# A helical minibinder against a phenylalanyl-tRNA synthetase

The starting design was a 94-residue minibinder that laid its first two helices across β-strands of its target, the alpha subunit of a Flavobacteriaceae phenylalanyl-tRNA synthetase, or possibly one domain of it. All structures and binding effects described here came from computation, not measurement.

Target sequence: MRKDISIPEVSGVKVAAILENDETLEDKVWTVYLINQNKSDLETVLIVSEGNSETQKTSTLRKKIDILPAQSIAKIEFLQDELLAFENKFKVSYFLNHTLYHKDFIFEANSISEKQATQLQLIDKIGVLAQ

Starting design: REEEEDDFWEFLEDILEMFEKAKGMGVDEDQVEEAIELLLFYLDDLEEEDPEYGKAFAILKYRLRKILREDDPDPEEKLKAIIEAFKKFIRNIQ

This is the structural model for those sequences.
């Protein structure tokens, strides 16, 4: 009998779209953040993101973060309103405690909205977690 | 003021730096498999963006899959082979 082997969740690393006030636009905007809820730093963080709809694909964003400290966040990108209707995928890799990890973080089309936003745990802010 | 850089080439260097760092951290079979999966993970996006290097991408993917299937018990040698395969890829498309 094989059992379902549950890979330990890579807990503590999350991607969230956070609703923030934009001083320039005098309105609220969505910004995507990488969140490190671990007690250790993330090192050599590589991020690739793109949006997809049935008819369009955005350009690819690529970003490196040398170190994301324990219990901290980093901005990945400002999310234009037009992209809320897209699937937004963030491919992330990093070292945590000398081990290399990677994971896709996905916002399904139309999943980023104030109605779906909730209070985030590490950050005193309203946001939507990627799946 | 922001300088425009070739995002593609810079990202290749970032990937290489990541693998060189992994080599220094002590390697087991799980890390070798993760390294290959990660490289394939990023290569699909790079190939879609720059299909003119399609042959070089195909050769690299073939080499990585071969390394993954080998019964060599030495994971450090496998990681070296991955790094060398990636360096050859970069050289071929330079």
């Amino acid at each position: 009998m094989r059992k379902d082997i549950s890979i330990p969740e890579v807990s503590g690393v999350k991607v969230a779209a956070i609703l923030e006030n934009d001083e320039t636009l005098e309105d609220k905007v969505w910004t995507v953040y990488l969140i490190n809820q671990n007690k250790s730093d993330l090192e050599t963080v590589l991020i690739v993101s793109e949006g997809n709809s049935e008819t369009q694909k955005t350009s690819t964003l690529r970003k490196k973060i040398d170190i994301l400290p324990a219990q901290s966040i980093a901005k990945i990108e400002f999310l234009q309103d037009e992209l809320l209707a897209f699937e937004n995928k963030f491919k992330v890799s990093y070292f945590l405690n000398h081990t290399l990890y990677h994971k896709d973080f996905i916002f399904e089309a139309n999943s980023i909205s104030e109605k779906q936003a909730t209070q985030l745990q590490l950050i005193d802010k309203i946001g939507v977690l990627a799946q | 003021r922001e300088e425009e850089e070739d995002d593609f080439w810079e990202f290749l260097e970032d990937i290489l730096e990541m693998f060189e760092k992994a080599k220094g951290m002590g390697v087991d079979e799980d890390q070798v498999e993760e390294a290959i999966e990660l490289l394939l993970f990023y290569l699909d996006d790079l190939e879609e963006e720059d299909p003119e290097y399609g042959k070089a991408f195909a050769i690299l993917k073939y080499r990585l899959r071969k390394i993954l299937r080998e019964d060599d018990p030495d994971p450090e040698e496998k990681l070296k082979a991955i790094i060398e395969a990636f360096k050859k890829f970069i050289r071929n498309i330079q």

The binder's first helix covered target Leu46, Val48 and Phe95, while its second crossed target Ser93, Leu100 and His102. Salt bridges bordered this surface. Each candidate carried changes to the binder and was compared with the working design, the best one up to that point.

## The helices across the sheet

The first candidate was D7E+L38Y. Asp7 had grazed target Arg62, and Leu38 had rested on target Ser93, Leu100 and His102. The pair was predicted to impair binding greatly. No reliable bound arrangement emerged. Tyrosine may have been too bulky against the sheet, though its effect could not be separated from that of Glu7.

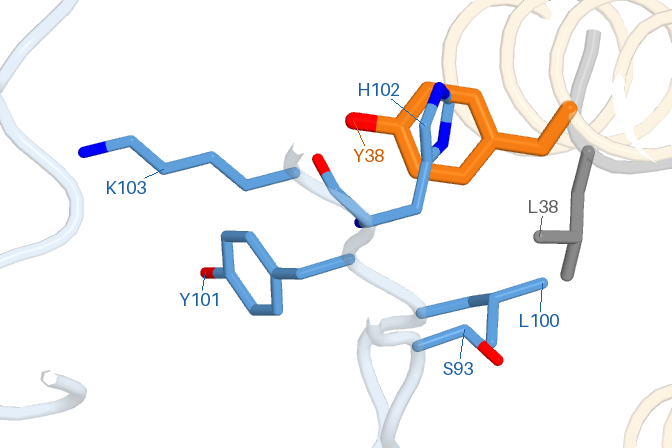
L38Y overlaid on the earlier pose near target Ser93, Leu100 and His102, with the old side chain gray, the new one orange and target residues blue. Dashes in these pictures mark polar contacts in a single prediction; the text counts only contacts that most of the models share.

F11H+F41A replaced two aromatic rings: Phe11 had lain against target Leu46, Val48 and Arg62, and Phe41 against target Lys91, His102 and Asp104. The predicted loss was large, and the binder's placement became uncertain. Polar histidine probably suited the leucine and valine poorly, while alanine offered little to replace a ring.

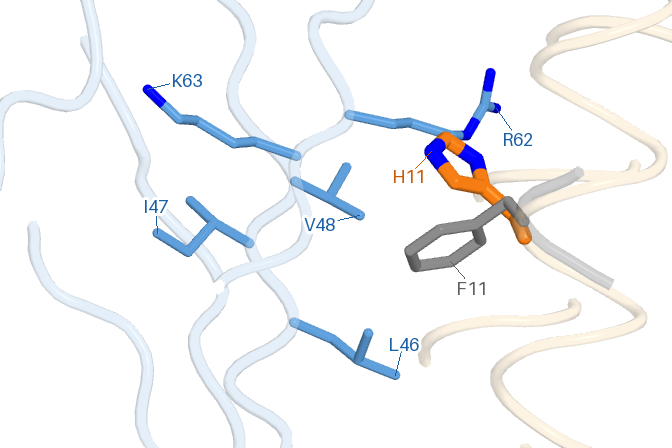
F11H overlaid on the earlier pose beside target Leu46, Val48 and Arg62.

A35V+L46A altered lighter contacts, those of Ala35 with target Leu100 and of binder Leu46 with target Arg62. It ranked far worse, with no dependable pose. Such slight contacts did not explain the result; disturbed packing within the binder was one possibility.

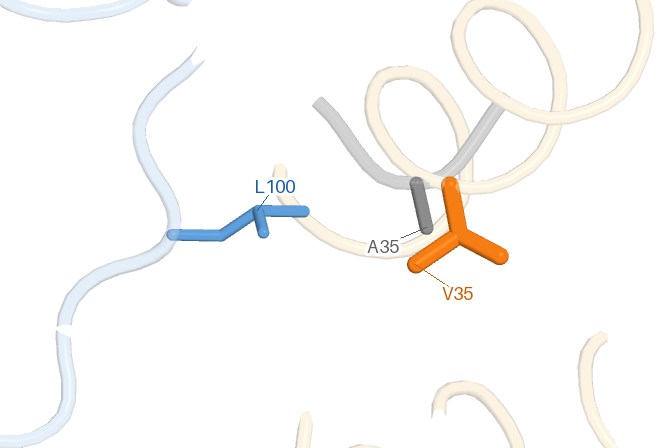
A35V beside target Leu100.

In A35E+Y42K, Ala35 changed along with Tyr42, which had touched target Leu46, Val48 and Ser93 and hydrogen-bonded to the Leu46 backbone and to Ser93. The predicted effect was strongly negative. The complex could not be modelled with confidence, plausibly because both changes put charges against nonpolar surface.

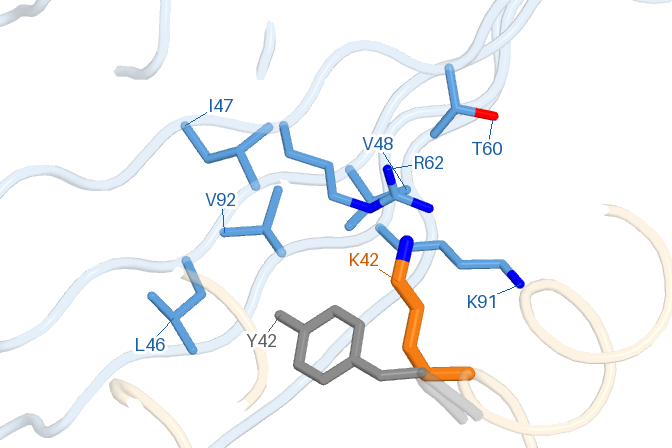
Y42K overlaid on the earlier pose near target Leu46, Val48 and Arg62.

A22G+F41N removed the methyl group that met target Phe95 and the ring beside target Lys91 and His102. This was predicted to be harmful, and the pose was again unreliable. Glycine tends to weaken helices, and neutral asparagine could supply neither the ring's surface nor a salt bridge.

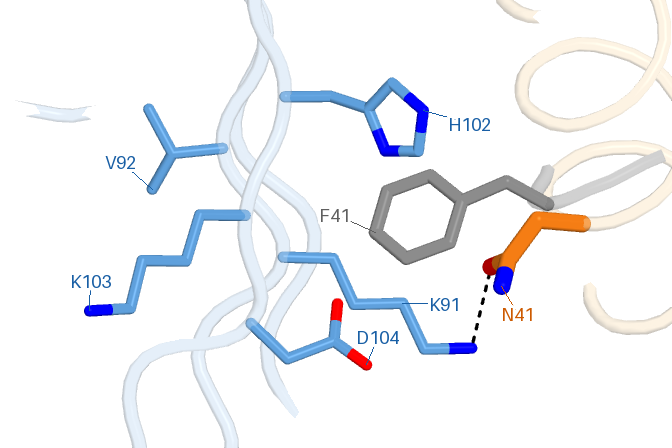
F41N near target Lys91, His102 and Asp104.

Q31L+Y42S changed Gln31, which had leaned on target Thr99, and Tyr42 over target Leu46, Val48 and Ser93. The candidate ranked worse and lacked a trustworthy pose. Serine retained a hydroxyl but was probably too short to cover the surface beneath the ring.

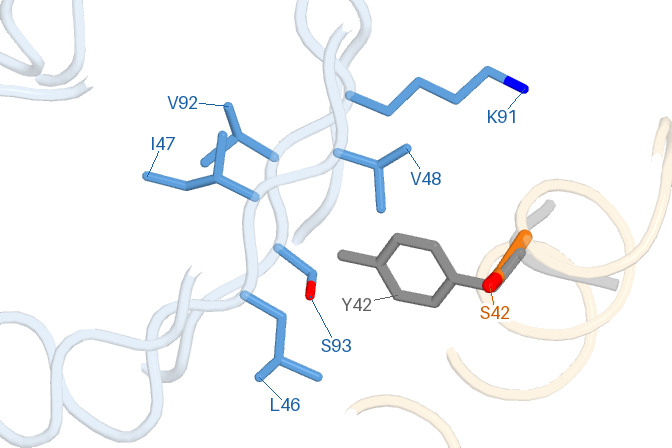
Y42S overlaid on the earlier pose above target Leu46, Val48 and Ser93.

D7F+E48R replaced acids at the border. Asp7 had brushed target Arg62, while Glu48 had paired with target Lys57 despite sitting near target Glu50. A large predicted loss followed, with no clear placement. Arg48 may have traded attraction to the lysine for repulsion. The starting design remained the working design.

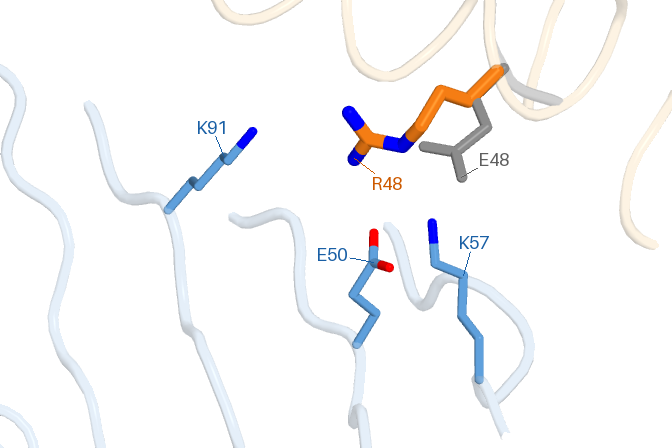
E48R overlaid on the earlier pose near target Glu50, Lys57 and Lys91.

## Around target Leu100 and Lys91

M25L+E34L came next. Met25 had contacted target Phe95 and His98; Glu34 had touched target Leu100 and His102, hydrogen-bonding to the latter. The pair was predicted to improve binding greatly and became the working design. Leu25 kept the methionine's partners, while Leu34 lay against target Leu100 without the hydrogen bonds. The binder also repositioned, bringing Gln31 onto target Leu100 and drawing Met18 off it. Covering that nonpolar residue with leucine was probably more favorable than with an acid, but neither change was tested alone.

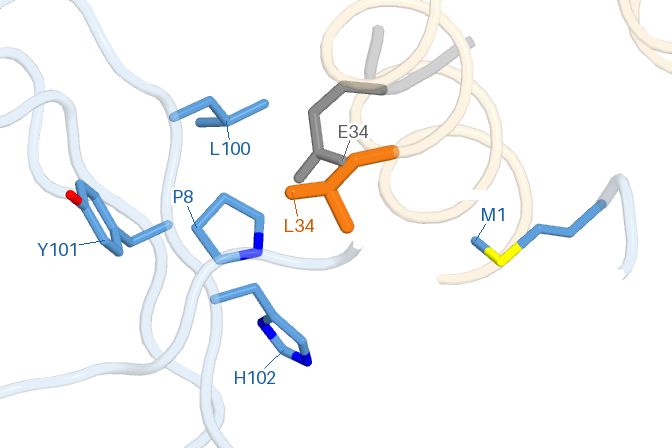
E34L near target Pro8, Leu100 and His102.

A35L+F41D changed Ala35, still at the fringe of target Leu100, and Phe41, now against target Val48 and Lys91. The predicted effect was positive, and both changes were carried forward. Leu35 made fuller contact with target Leu100. Asp41 formed a salt bridge with target Lys91, as did binder Asp45, which let go of target Arg62. Leucine's reach and aspartate's charge may have supplied what earlier substitutions there lacked, although those had different partner changes and a different parent design.

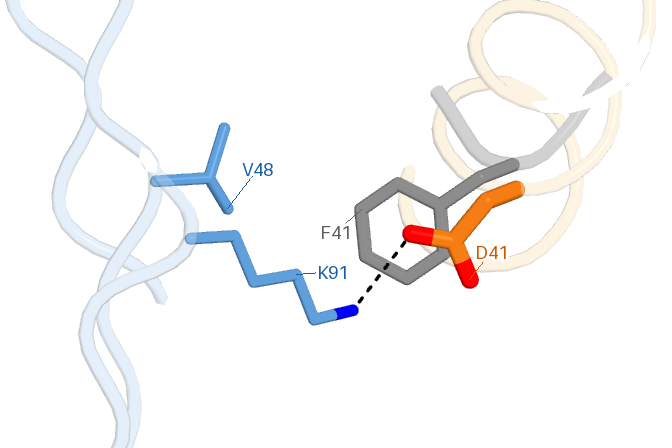
F41D beside target Val48 and Lys91.

## The charged border and the central strands

D14F+E17R replaced two acids that had formed salt bridges with target Lys64; Glu17 had also sat near the like-charged target Asp66. The candidate ranked worse. Phe14 spread over target Thr44, Val45, Leu46 and Lys64, and Arg17 paired with target Asp66, but binder Met18 left target Phe95. Although binder Glu10 picked up the lysine, the new contacts apparently did not repay those given up.

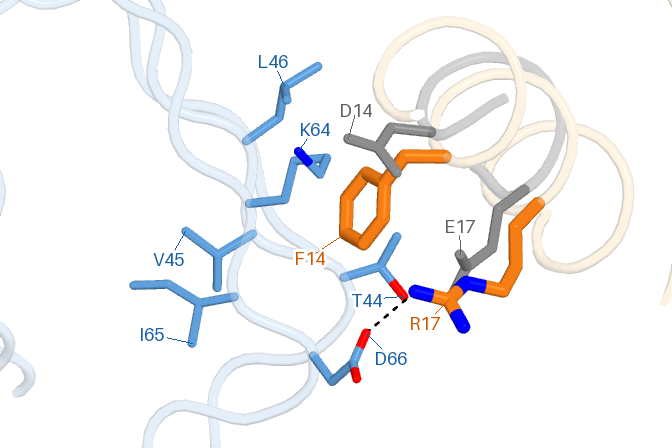
D14F+E17R near target Thr44, Leu46, Lys64 and Asp66.

Y42L+E48M changed Tyr42, then touching target Val48 and hydrogen-bonding to target Ser93, and Glu48, the partner of target Lys57. It was predicted to impair binding. Leu42 only skimmed the valine, and Met48 touched the lysine with no charge to offer. Nonpolar character alone seemed a poor substitute for the original interactions.

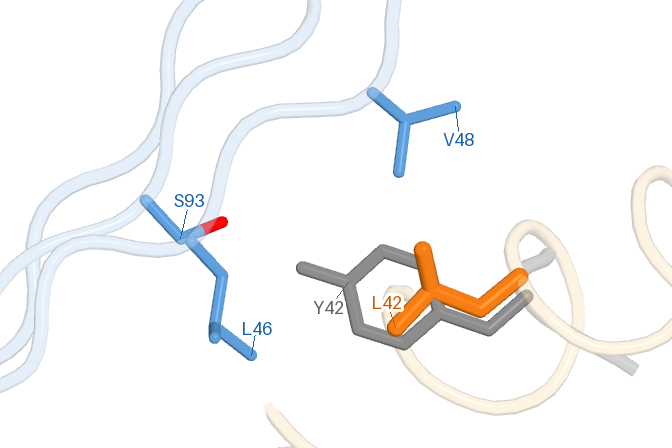
Y42L near target Leu46, Val48 and Ser93.

L25A+Y42I shortened Leu25, which had met target Phe95 and His98, and replaced Tyr42 over target Val48 and Ser93. This was predicted to be very harmful. Ala25 scarcely reached the histidine, and Ile42 made no lasting target contact. Both helices had probably lost useful packing at once.

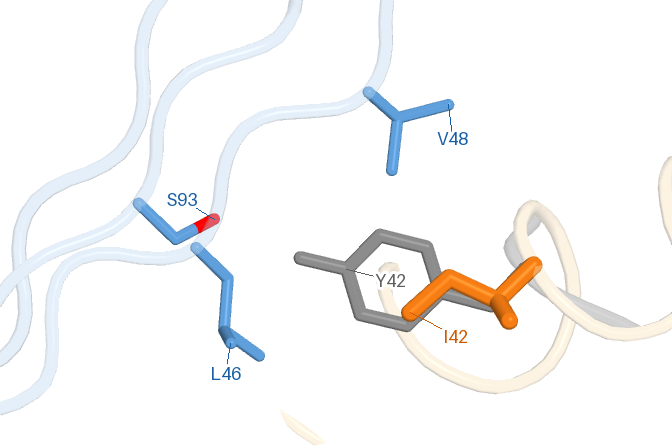
Y42I near target Leu46, Val48 and Ser93.

L25F+E49N enlarged the same leucine beside target Phe95 and His98 and changed Glu49, which had paired with target Arg62. Predicted to be harmless but no better, it was not kept. Phe25 held the same partners, suggesting that the site accepted various large nonpolar groups. Asn49 hydrogen-bonded to target Thr60, while binder Asp7 took up target Arg62, perhaps compensating for the lost bridge.

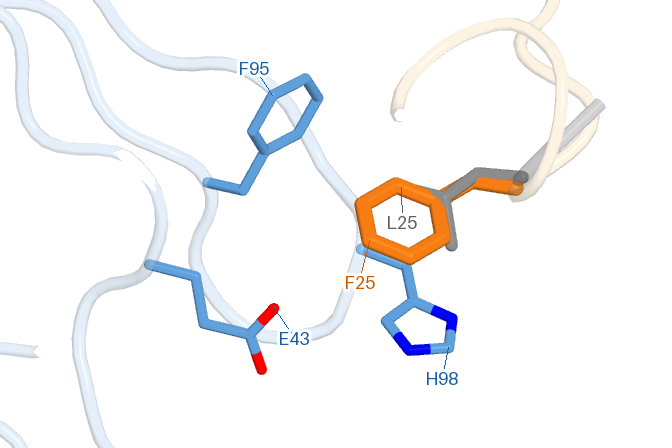
L25F near target Glu43, Phe95 and His98.

E4D+L46N involved Glu4, which had no persistent target contact, and binder Leu46, at the edge of target Arg62. The result was a predicted loss. Asp4 stayed clear and Asn46 still grazed the arginine, so the contacts offered no explanation.

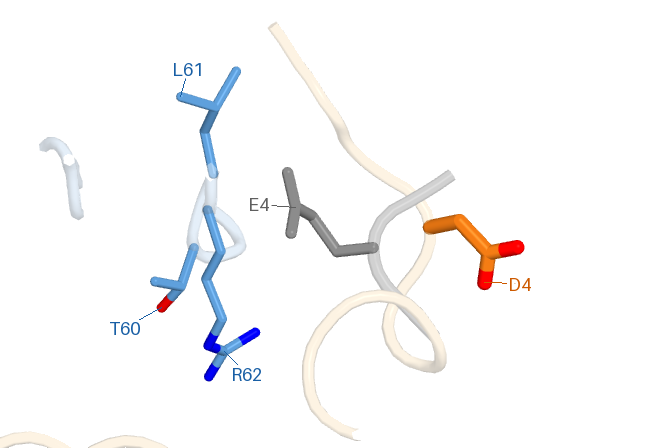
E4D near target Thr60, Leu61 and Arg62.

E17K+K21L changed Glu17, paired with target Lys64, and Lys21, which had bridged to target Glu43 while lying against target Phe95. The predicted effect was negative. Lys17 now faced the like-charged target Lys64, and Leu21 kept only the phenylalanine contact. Losing both salt bridges was a likely cause.

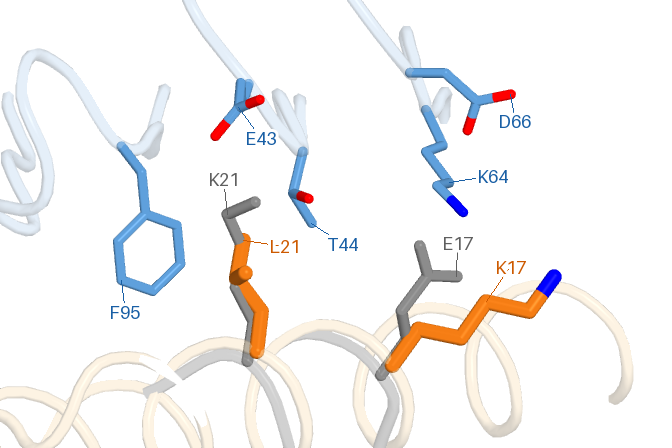
E17K+K21L near target Glu43, Lys64, Asp66 and Phe95.

## Between target Val48 and His102

F11W+I59Q changed Phe11, then against target Val48 and Arg62, and Ile59, a third-helix residue without a stable target contact. A predicted gain made this the working design. Trp11 kept both partners and also reached target Leu46, while Gln59 stayed off the interface. The larger ring probably covered the patch better than phenylalanine or histidine, though an indirect effect of Gln59 remained possible.

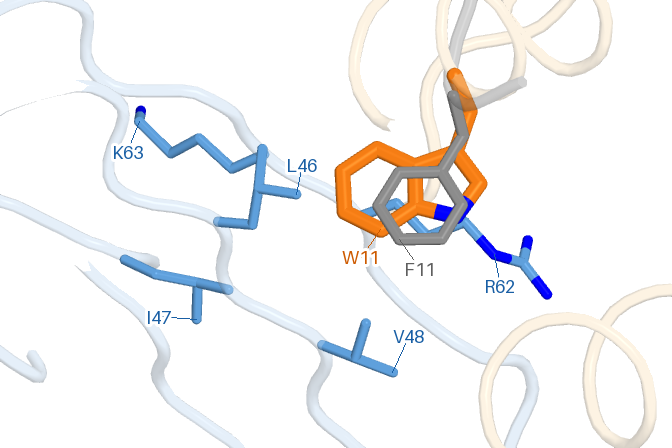
F11W beside target Leu46, Val48 and Arg62.

A22G+Y42N removed Ala22 from target Phe95 and Tyr42 from target Leu46, Val48 and Ser93. It ranked worse. Gly22 lost contact, Asn42 touched the target only lightly, and the binder moved, pulling Trp11 off target Val48 and Arg62. The tyrosine may have helped seat the neighboring helix as well as its own.

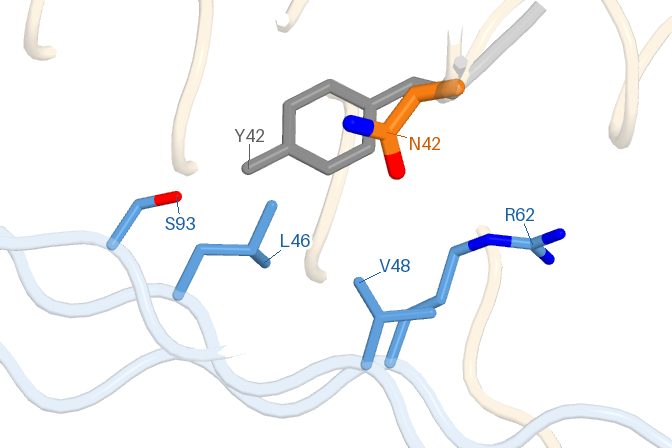
Y42N near target Leu46, Val48, Arg62 and Ser93.

E33R+L38I changed Glu33, paired with target Lys3, and Leu38, resting on target His102. The predicted effect was about neutral, so the working design stood. Arg33 lost the bridge, while Ile38 kept the histidine contact. Binder Tyr42 lost its hydrogen bond to target Ser93, and binder Asp45 gained a bridge to target Lys57. Neither lost interaction appeared indispensable.

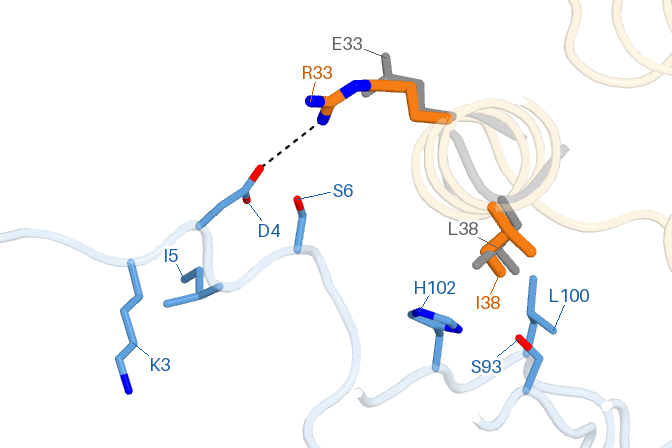
E33R+L38I near target Lys3, Leu100 and His102.

## The whole interface

The best design overall carried F11W+M25L+E34L+A35L+F41D+I59Q. It ranked far better than the start, and its interface was predicted with confidence.

Final design: REEEEDDFWEWLEDILEMFEKAKGLGVDEDQVELLIELLLDYLDDLEEEDPEYGKAFAQLKYRLRKILREDDPDPEEKLKAIIEAFKKFIRNIQ

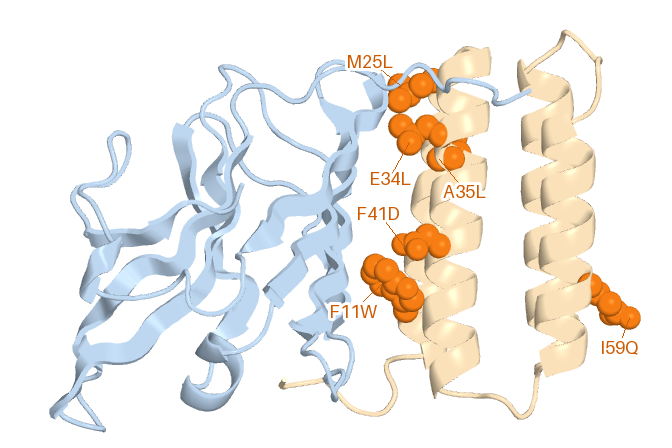
The final complex, with the target pale blue, the binder pale orange and side chains that differ from the start as orange spheres.

Because changes came in pairs, the preferences at single positions remained inferences. The predictions favored large aromatics at binder positions 11 and 42, tryptophan and tyrosine, over target Leu46 and Val48. Every candidate that replaced Tyr42 ranked worse, and its ring may have mattered more than its hydrogen bond. They also favored leucines at binder positions 34 and 35 against target Leu100, a large nonpolar residue at 25 beside target Phe95 and His98, and leucine or isoleucine at 38 against target His102. Binder Arg1 made extensive contacts in the final model, including a salt bridge to target Glu77, but was never varied.

Around that center, the predictions favored complementary charges: binder acids at 14 and 17 for target Lys64, at 41 and 45 for target Lys91 and at 48 for target Lys57, with binder Lys21 for target Glu43. The acids at binder positions 33 and 49 seemed more negotiable. The features to avoid, judging from candidates that ranked worse, were positive charges facing target Lys57 or Lys64, small side chains at binder position 25, glycine at 22, tyrosine at 38, replacement of binder Leu46, and loss of the large rings over the central strands.